Reading a nanobody interface on a FIST C-domain

The target is a FIST C-domain domain-containing protein from Vibrionaceae, and the sequence shown may be one domain of it. The binder is a nanobody, a single antibody domain that reaches its target mainly through three loops, CDR1, CDR2 and CDR3. Residues are numbered sequentially along each chain, not by an antibody scheme.

Target sequence: MFEPIEIDMDELLLAISLPELDSVPNGTFIPLGDIWGSPLQDSNFDALFVSGLFPEQSEKLVQVCAGKGLELVHFENPSNDLAAIHDVVLNLADKLFSDEMPNNIDIADIRNLNQSSDFLFAFNSKSSALDFMTAQEIGVIVGGVYLAHGGAELDEYEAVNKELTNHISEYGFLCSSFYGLGRSECTILLGVKG

Starting design: QVQLQESGGGLVQAGGSLRLSCAASGQTRLIEYMGWFRQAPGKEREFVALIKRFGGSPYYADSVQGRFTISRDNAETTVYLQMNSLKPEDTAVYYCAAARGLNSSSAEDLYYWGQGTQVTVSS

Predicted starting complex, target first:
Amino acid sequence: MFEPIEIDMDELLLAISLPELDSVPNGTFIPLGDIWGSPLQDSNFDALFVSGLFPEQSEKLVQVCAGKGLELVHFENPSNDLAAIHDVVLNLADKLFSDEMPNNIDIADIRNLNQSSDFLFAFNSKSSALDFMTAQEIGVIVGGVYLAHGGAELDEYEAVNKELTNHISEYGFLCSSFYGLGRSECTILLGVKG
Amino acid sequence: QVQLQESGGGLVQAGGSLRLSCAASGQTRLIEYMGWFRQAPGKEREFVALIKRFGGSPYYADSVQGRFTISRDNAETTVYLQMNSLKPEDTAVYYCAAARGLNSSSAEDLYYWGQGTQVTVSS
């Protein structure tokens, strides 16, 4: 009478839509021009990682995603640095699909950060994140994700964690891990509430 | 939460210029874009120009490209619309608009609107 319990085959179904890109190593790439159509309408993605939308496009997308229970995660960079956005989105996606230990970050951490934030800012270097965090006009940093890459030593990992935590609000959180094959210096995602 | 106040509208002859200002107050850190829409009598509100808070080039409607310039104050959330070579068809109520960040909520309106300022271009 009982069906066999499925082995925990939690397969992340992640859609990625970024400008000036035509494929991704992990997840499902959807060109920005196609996100209004069948790929999202006919699919049960857990999340959509997106950047490069204008406000009018954003309004429509929010409605579609809300109707499907799809987590819409929009990535920004304060200088409109598309390379930083690409690196962070791809590094996060690759980490989420990776077996590399420690395996202590999952889509729920991204979802929690996203739902706590008005903006998500992506940085591919410590210095760019630090410049942003010390700016007068940013609002409250409510949390972040930090991936140290293969070139980082333990001292650097600990120093970056401390520096990020010092700028995150008292009730905020930081999810930190490693991704050895990460693009650029590091991966930092910061959630800001206005 | 965000209040927008326009100024600078008025009556001007064709070929003339006007400069509109829009000051934002309240929770201005929510704003990702600011800009201008307009509505002529009997017509739908139409896009004029937008500028992104975090970098990037301004965006313009085709009908105003090359004649209108949007800019913003680096230190404040104030935007300006310099309108040159005005034509009678530019006559409309001009609304300041602010669009909030995409992540902030699926349940809230994405736009905040000003009360509007009248621009009348006589021939």
């Amino acid at each position: 009478m009982f069906e066999p319990i499925e082995i925990d085959m939690d397969e992340l179904l992640l859609a990625i839509s970024l400008p000036e890109l035509d494929s991704v190593p992990n997840g499902t790439f959807i060109p920005l021009g196609d996100i209004w159509g069948s790929p999202l309408q006919d699919s049960n993605f857990d999340a959509l990682f997106v950047s490069g939308l204008f406000p009018e496009q954003s309004e429509k997308l929010v409605q579609v995603c809300a109707g499907k229970g799809l987590e819409l995660v929009h990535f920004e960079n304060p200088s409109n640095d598309l390379a930083a956005i690409h690196d962070v989105v791809l590094n996060l996606a690759d980490k989420l699909f990776s077996d590399e230990m420690p395996n202590n970050i999952d889509i729920a951490d991204i979802r929690n950060l996203n739902q706590s934030s008005d903006f998500l800012f992506a940085f591919n270097s410590k210095s760019s994140a630090l410049d942003f965090m010390t700016a007068q006009e940013i609002g409250v940093i409510v949390g972040g994700v930090y991936l140290a890459h293969g070139g980082a030593e333990l001292d650097e990992y600990e120093a970056v964690n401390k520096e990020l935590t010092n700028h995150i609000s008292e009730y905020g959180f930081l999810c930190s891990s490693f991704y050895g094959l990460g693009r650029s210096e590091c991966t930092i995602l910061l959630g800001v509430k206005g | 939460q965000v209040q927008l106040q326009e100024s600078g509208g008025g009556l001007v002859q064709a070929g003339g210029s006007l400069r509109l200002s829009c000051a934002a107050s309240g929770q201005t850190r929510l704003i990702e874009y600011m800009g201008w829409f307009r509505q002529a009598p009997g017509k739908e509100r139409e896009f004029v120009a937008l500028i992104k808070r975090f970098g990037g080039s301004p965006y313009y409607a085709d009908s105003v490209q090359g004649r209108f310039t949007i800019s913003r104050d680096n230190a404040e959330t104030t935007v300006y619309l310099q309108m040159n070579s005005l034509k009678p068809e530019d006559t409309a109520v001009y609304y300041c608009a602010a669009a909030r960040g995409l992540n902030s909520s699926s349940a809230e309106d994405l736009y905040y609107w000003g009360q509007g300022t009248q621009v009348t271009v006589s021939s």

All structures and binding changes here were computed by a model judging predicted interfaces; nothing was measured, and whether any design really binds is unknown.

In the starting design, CDR3 lay over a mixed patch of the target. Leu102 packed on Leu53, Ser58 and His74, while the side chain of Asn103 hydrogen-bonded to the backbone of His74 and to Asn114. In CDR2, Phe54 packed on the target's Pro78, Phe119 and Phe121, and Lys52 formed a salt bridge with the target's Glu76. In CDR1, Tyr33 packed on Pro55, and Glu32 sat on Phe119 with its negative charge close to that of Glu76. Both chains have a Phe54, so the text always says which is meant.

The first step put alanine in place of Arg29 and arginine in place of Asn103. Arg29, in CDR1, packed on the target's Gly194; Asn103 held the hydrogen bonds just described and packed on His74 and Asp118. The result was a far poorer predicted binder, and the working design stayed as it was. The model gave no clear placement for either new residue. One possible reason is that the larger, charged arginine did not suit the space that asparagine had filled.

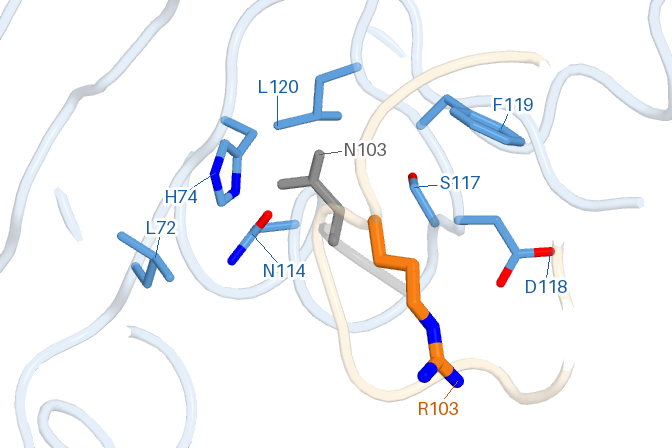
Arginine in place of Asn103, near the target's Leu72, His74, Asn114 and Asp118; the old side chain is gray, the new one orange and the target's residues blue. The close-ups each come from a single predicted structure, whose polar contacts are dashed; the discussion ignores those that don't recur across predictions.

The next step put serine in place of Glu32 and proline in place of Gly101. Glu32 faced the like charge of Glu76, and Gly101, in CDR3, only grazed Asp118 and Phe119. The pair was a better predicted binder and became the working design. Ser32 made only slight contact with Phe119, while Pro101 packed on Asp118 and Phe119, and Leu102 and Leu110 now reached Pro55. Relief of the charge clash probably helped, though the two replacements were not separated.

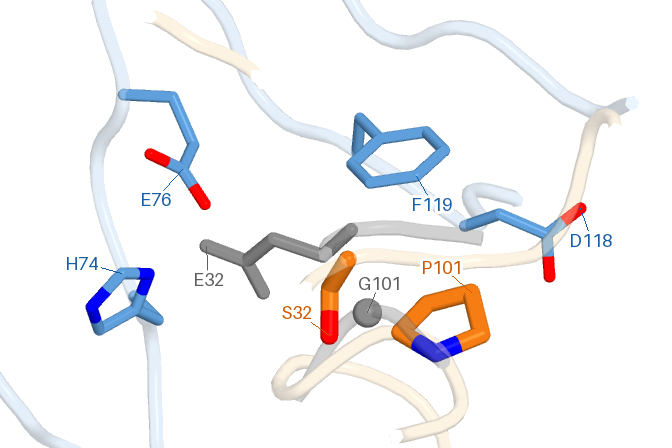
Serine in place of Glu32 and proline in place of Gly101, near the target's His74, Glu76, Asp118 and Phe119.

Leucine then came in place of Tyr59, and serine in place of Leu110. Tyr59, in CDR2, packed on the target's Phe54; Leu110, in CDR3, packed on Pro55, Glu56 and Glu59. This was a far poorer predicted binder, so neither replacement was kept. No reliable new contacts could be read from the model. Serine offers less hydrophobic surface against Pro55, which may have contributed.

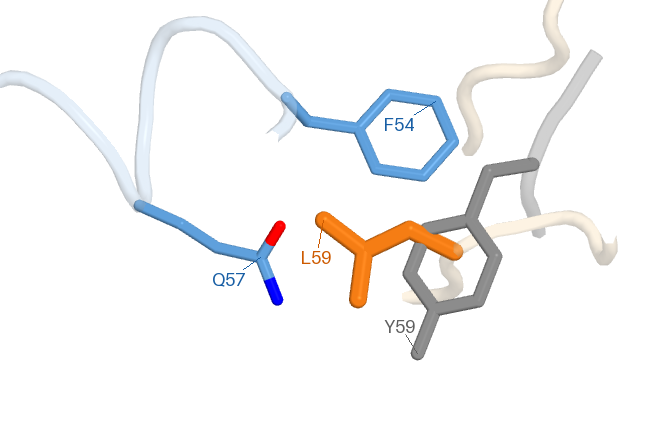
Leucine in place of Tyr59, near the target's Phe54 and Gln57.

In the step after that, phenylalanine stood in place of Tyr33 and proline in place of Ala99. The side chain of Tyr33 hydrogen-bonded to the backbone of Leu53 and packed on the target's Phe54 and Pro55; Ala99, in CDR3, packed on Pro55. Predicted binding was far poorer, and the working design was unchanged. The variant had no dependable pose. Phenylalanine lacks the hydroxyl group of tyrosine, so loss of that hydrogen bond is a likely factor.

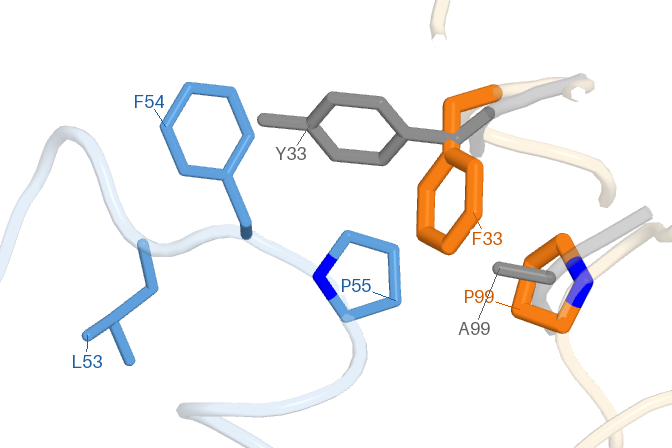
Phenylalanine in place of Tyr33 and proline in place of Ala99, laid onto the earlier design's pose, near the target's Leu53, Phe54 and Pro55.

Serine was next tried in place of Asn103, with glycine in place of Ala107. Asn103 hydrogen-bonded to the backbone of His74 and packed on that residue, whereas Ala107, also in CDR3, had no steady contact with the target. The pair made a far poorer predicted binder and was dropped. Its placement was too uncertain to describe. Serine is polar but shorter than asparagine, and may not have reached the same partners.

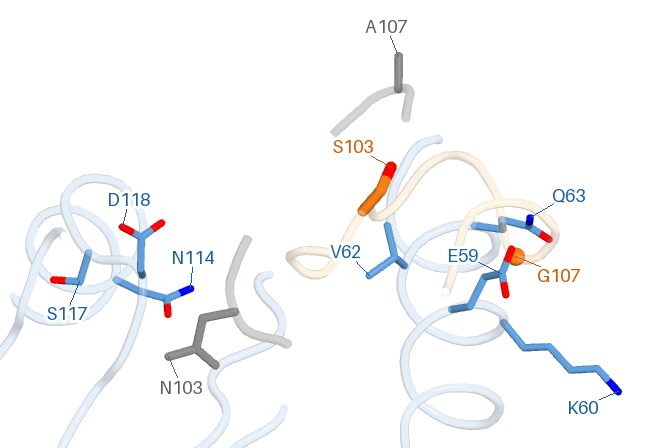
Serine in place of Asn103 and glycine in place of Ala107, laid onto the earlier design's pose, near the target's Glu59, Val62, Asn114 and Asp118.

Two neighbors in CDR2 changed in the following step: threonine in place of Pro58 and asparagine in place of Tyr59. Pro58 had no steady contact with the target, and Tyr59 packed on the target's Phe54. Together they gave a better predicted binder, and both were carried forward. Thr58 still touched nothing steadily, and Asn59 still packed on Phe54. Leu110 gained Ser58, but Ala99, Leu102 and Leu110 all lost Pro55, so the contacts do not explain the gain.

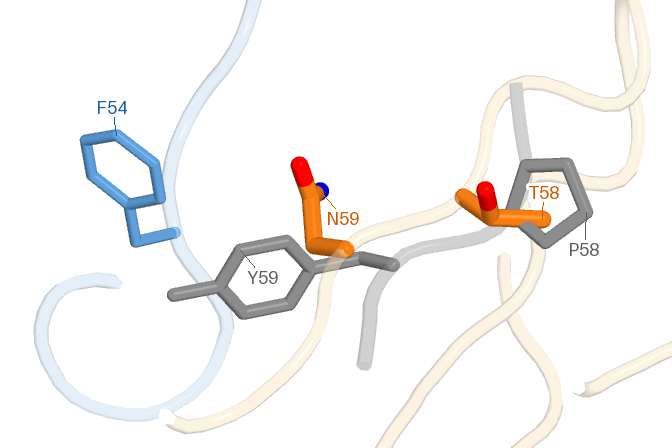
Asparagine in place of Tyr59 and threonine in place of Pro58, near the target's Phe54.

The next pair was leucine in place of Arg29 and serine in place of Asn103. Arg29 lightly touched Phe119, Glu137 and Ile138; Asn103 hydrogen-bonded to the His74 backbone and to Asn114. Far poorer predicted binding followed, and the working design stood. Leu29 had no steady contact, and Ser103 only brushed Val62. The side chain of Ser104 gained a hydrogen bond to the backbone of Leu72 but lost one to Asp118. The loss of asparagine's hydrogen bonds is the likeliest reason, though Arg29 changed too.

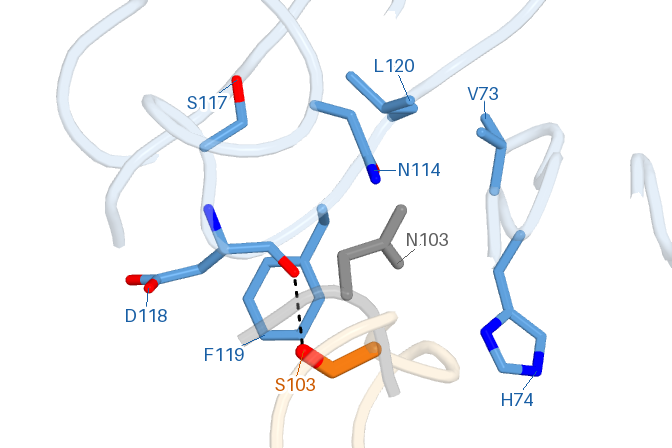
Serine in place of Asn103, near the target's Val73, His74, Asn114 and Asp118.

Glutamate then returned in place of Ser32, and glycine in place of Pro101. Ser32 lightly touched Glu76 and Phe119, and Pro101 packed on Asp118 and Phe119. This was a poorer predicted binder, by a plain rather than a large margin, and the serine and proline were retained. Glu32 again sat near the like charge of Glu76, and Gly101 had no steady contact. Arg100 did gain a salt bridge with Asp118, but that evidently did not make up for the rest.

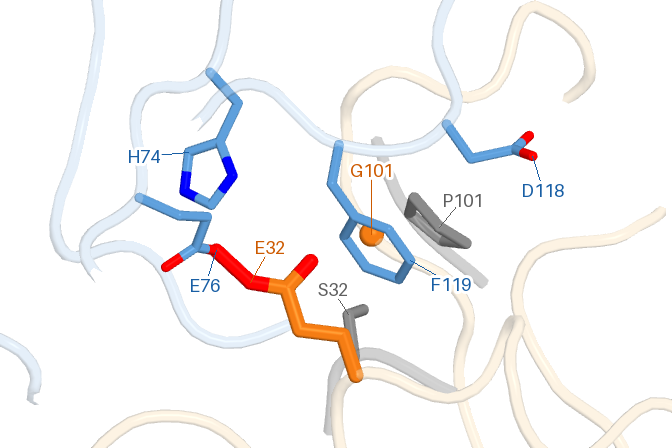
Glutamate in place of Ser32 and glycine in place of Pro101, near the target's His74, Glu76, Asp118 and Phe119.

Glutamine in place of Gly55 was paired with leucine in place of Asn103. Gly55, in CDR2, shared a backbone-to-backbone hydrogen bond with Pro78, and Asn103 kept its bonds to His74 and Asn114. The variant was a far poorer predicted binder and was set aside, with no pose firm enough to read. The side chain of leucine cannot hydrogen-bond, which would cost the contacts Asn103 made.

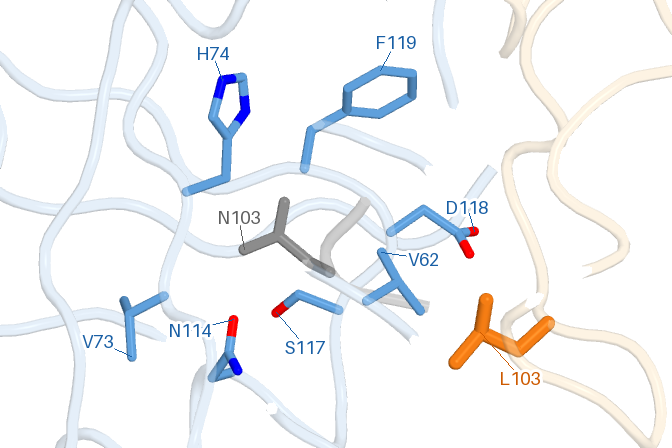
Leucine in place of Asn103, laid onto the earlier design's pose, near the target's His74, Asn114, Asp118 and Phe119.

Next came asparagine in place of the binder's Phe54 and tyrosine in place of Pro101. Phe54 packed on Pro78, Phe119, Phe121 and Ile138; Pro101 lay against Asp118 and Phe119. As a predicted binder it was far poorer, and the working design did not change. The model proposed no trustworthy placement. Swapping an aromatic ring for a polar side chain among hydrophobic residues probably hurt.

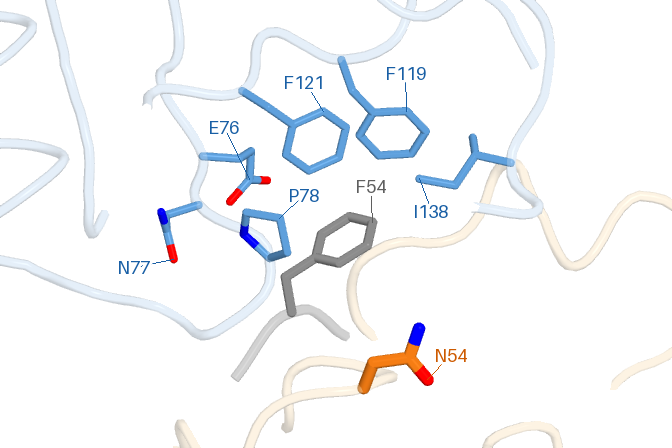
Asparagine in place of the binder's Phe54, laid onto the earlier design's pose, near the target's Pro78, Phe119, Phe121 and Ile138.

Glutamine in place of Arg53 was then combined with tyrosine in place of Asn59, which restored the starting residue there. Arg53, in CDR2, lightly touched Phe119 and Ile138, and Asn59 packed on the target's Phe54. The pair was a better predicted binder and became the working design, with Thr58 still in place. Gln53 had no steady contact, and Tyr59 packed on Phe54 as asparagine had. Arg29 now packed on Glu137 and Gly139, and Ser32 on Phe119, but other contacts were lost, so the cause remains unclear.

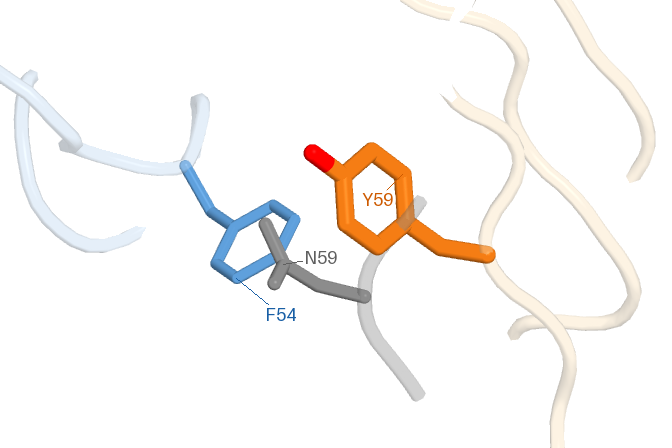
Tyrosine in place of Asn59, near the target's Phe54.

The step that followed set leucine in place of the binder's Phe54 and isoleucine in place of Leu102. Phe54 packed on Glu76, Pro78, Phe119 and Phe121. Leu102 packed on Leu53, Pro55, Ser58 and His74, and its backbone hydrogen-bonded to Ser58. Predicted binding became far poorer, and both replacements were dropped. No clear pose emerged. Leucine is hydrophobic but not aromatic, so the missing ring may matter.

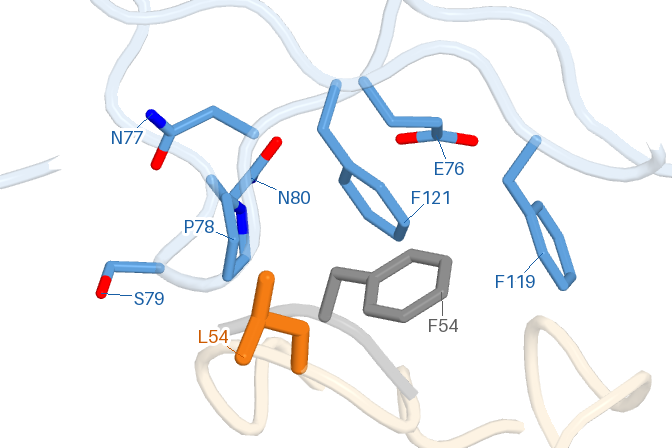
Leucine in place of the binder's Phe54, laid onto the earlier design's pose, near the target's Glu76, Pro78, Phe119 and Phe121.

Proline in place of Arg29 went with valine in place of Leu110. Arg29 packed on Glu137, Ile138 and Gly139, and Leu110 on Pro55 and Glu59. The outcome was a far poorer predicted binder, so the working design was kept. The new contacts could not be placed with confidence. Proline removes a positive charge near Glu137, a plausible loss, but the smaller valine may also have contributed.

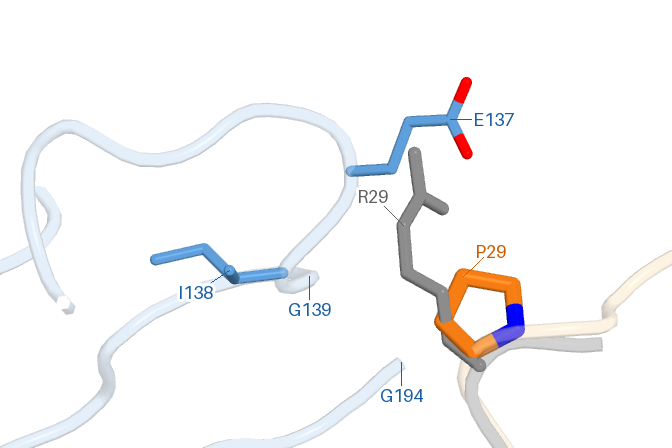
Proline in place of Arg29, near the target's Glu137, Ile138, Gly139 and Gly194.

Leucine was then placed at two adjacent CDR2 positions, in place of the binder's Phe54 and of Gly55. Phe54 filled the same hydrophobic site as before, and Gly55 held its backbone bond with Pro78. The double replacement was a far poorer predicted binder and was not kept. Here too the pose was unclear. Loss of the aromatic ring is again a fair inference, with the added bulk at Gly55 a second possibility.

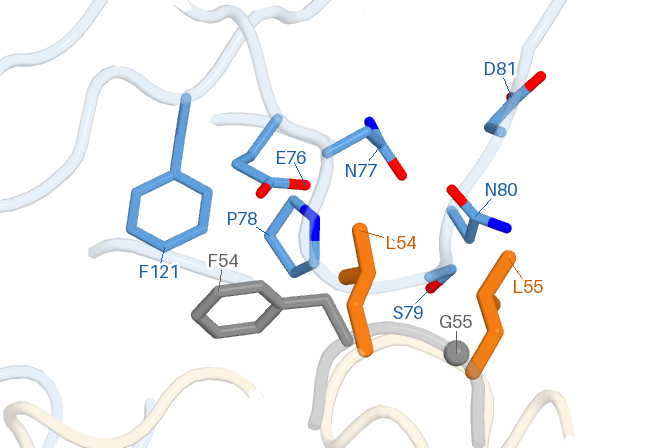
Leucine in place of the binder's Phe54 and of Gly55, laid onto the earlier design's pose, near the target's Glu76, Pro78, Ser79 and Phe121.

In CDR1, proline took the place of Leu30 and arginine the place of Ser32. Leu30 packed on Asp118 and Gly194, and Ser32 on Phe119. This too was a far poorer predicted binder, leaving the working design as it was. Pro30 packed on Asp118 and Phe119, and Arg32 on Phe119. Elsewhere, Lys52 lost its salt bridge with Glu76 and Tyr33 its hydrogen bond to the Leu53 backbone, which together may account for the drop.

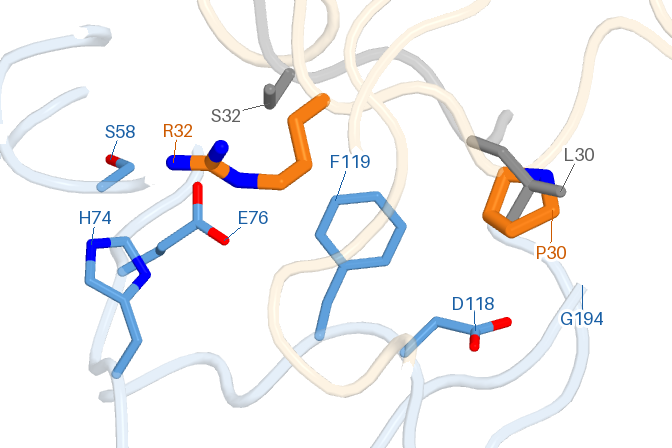
Proline in place of Leu30 and arginine in place of Ser32, near the target's Glu76, Asp118, Phe119 and Gly194.

Valine in place of Tyr33 was tried with methionine in place of Ser104. Tyr33 hydrogen-bonded to the Leu53 backbone and packed on the target's Phe54 and Pro55, while Ser104, in CDR3, barely met Val62. The model rated this a far poorer predicted binder, and neither replacement was adopted. It gave no settled pose. Valine, like phenylalanine earlier, lacks the hydroxyl needed for that hydrogen bond.

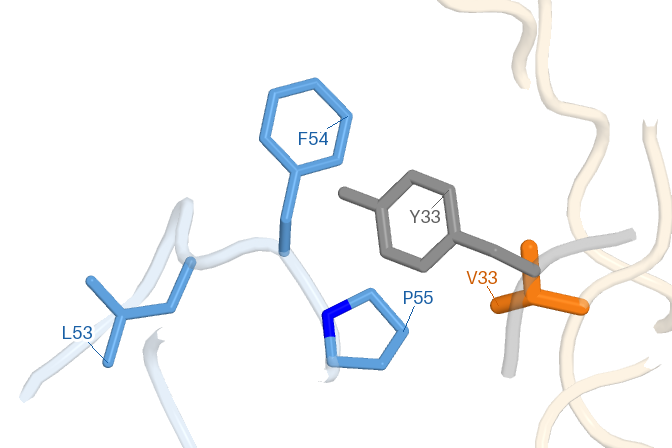
Valine in place of Tyr33, near the target's Leu53, Phe54 and Pro55.

Serine in place of Gly55 was joined by valine in place of Ala99. Gly55 shared its backbone bond with Pro78, and Ala99 packed on Pro55. The result was a far poorer predicted binder, and the working design stayed. Ser55 kept the backbone bond and packed on Ser79 and Asn80, and Val99 still packed on Pro55. However, Tyr33 lost its hydrogen bond to the Leu53 backbone, and Leu30 its contact with Asp118; these losses may outweigh the local gains.

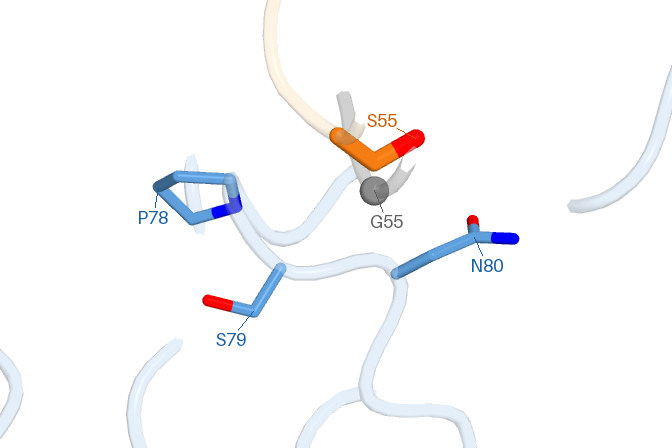
Serine in place of Gly55, near the target's Pro78, Ser79 and Asn80.

No further replacements were tried, so the best design overall was the one carrying Ser32, Gln53, Thr58 and Pro101, with Tyr59 as at the start. It was a far better predicted binder than the starting design, and the model was confident in its interface.

Final design: QVQLQESGGGLVQAGGSLRLSCAASGQTRLISYMGWFRQAPGKEREFVALIKQFGGSTYYADSVQGRFTISRDNAETTVYLQMNSLKPEDTAVYYCAAARPLNSSSAEDLYYWGQGTQVTVSS

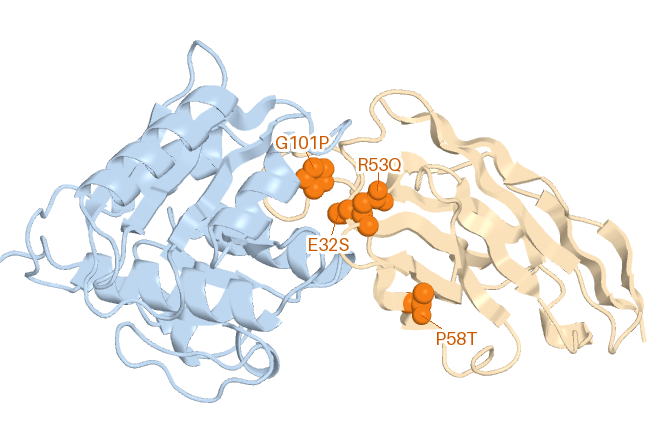
The whole final complex, with the target pale blue, the binder pale orange and the side chains that differ from the start as orange spheres.

What, then, does this target want from a binder? The predictions favor an aromatic, hydrophobic side chain at Phe54, against the target's Pro78, Phe119 and Phe121; both asparagine and leucine fared far worse there, though always alongside another replacement. They favor tyrosine at position 33, where a ring can pack on Pro55 and a hydroxyl can bond to the Leu53 backbone. At position 103 they favor asparagine: arginine, serine and leucine were all far poorer in company, and serine was so with two different partners.

Near the target's Glu76, a small neutral residue at position 32 looks best, leaving Lys52 to supply the positive charge. Glutamate there is best avoided, and arginine did no better, though position 32 never changed alone. Proline at 101 was favored over glycine, always together with serine at 32. Leucines at 102 and 110 supply hydrophobic contact around Pro55, and every replacement tried there came with a far poorer prediction. Arg29, Gly55 and Ala99 also seem best left alone, although their partners share the blame. Position 59 is more tolerant, since both tyrosine and asparagine appeared in improved designs. The benefits at 53 and 58 remain unexplained by contacts, a reminder that a contact list does not tell the whole story.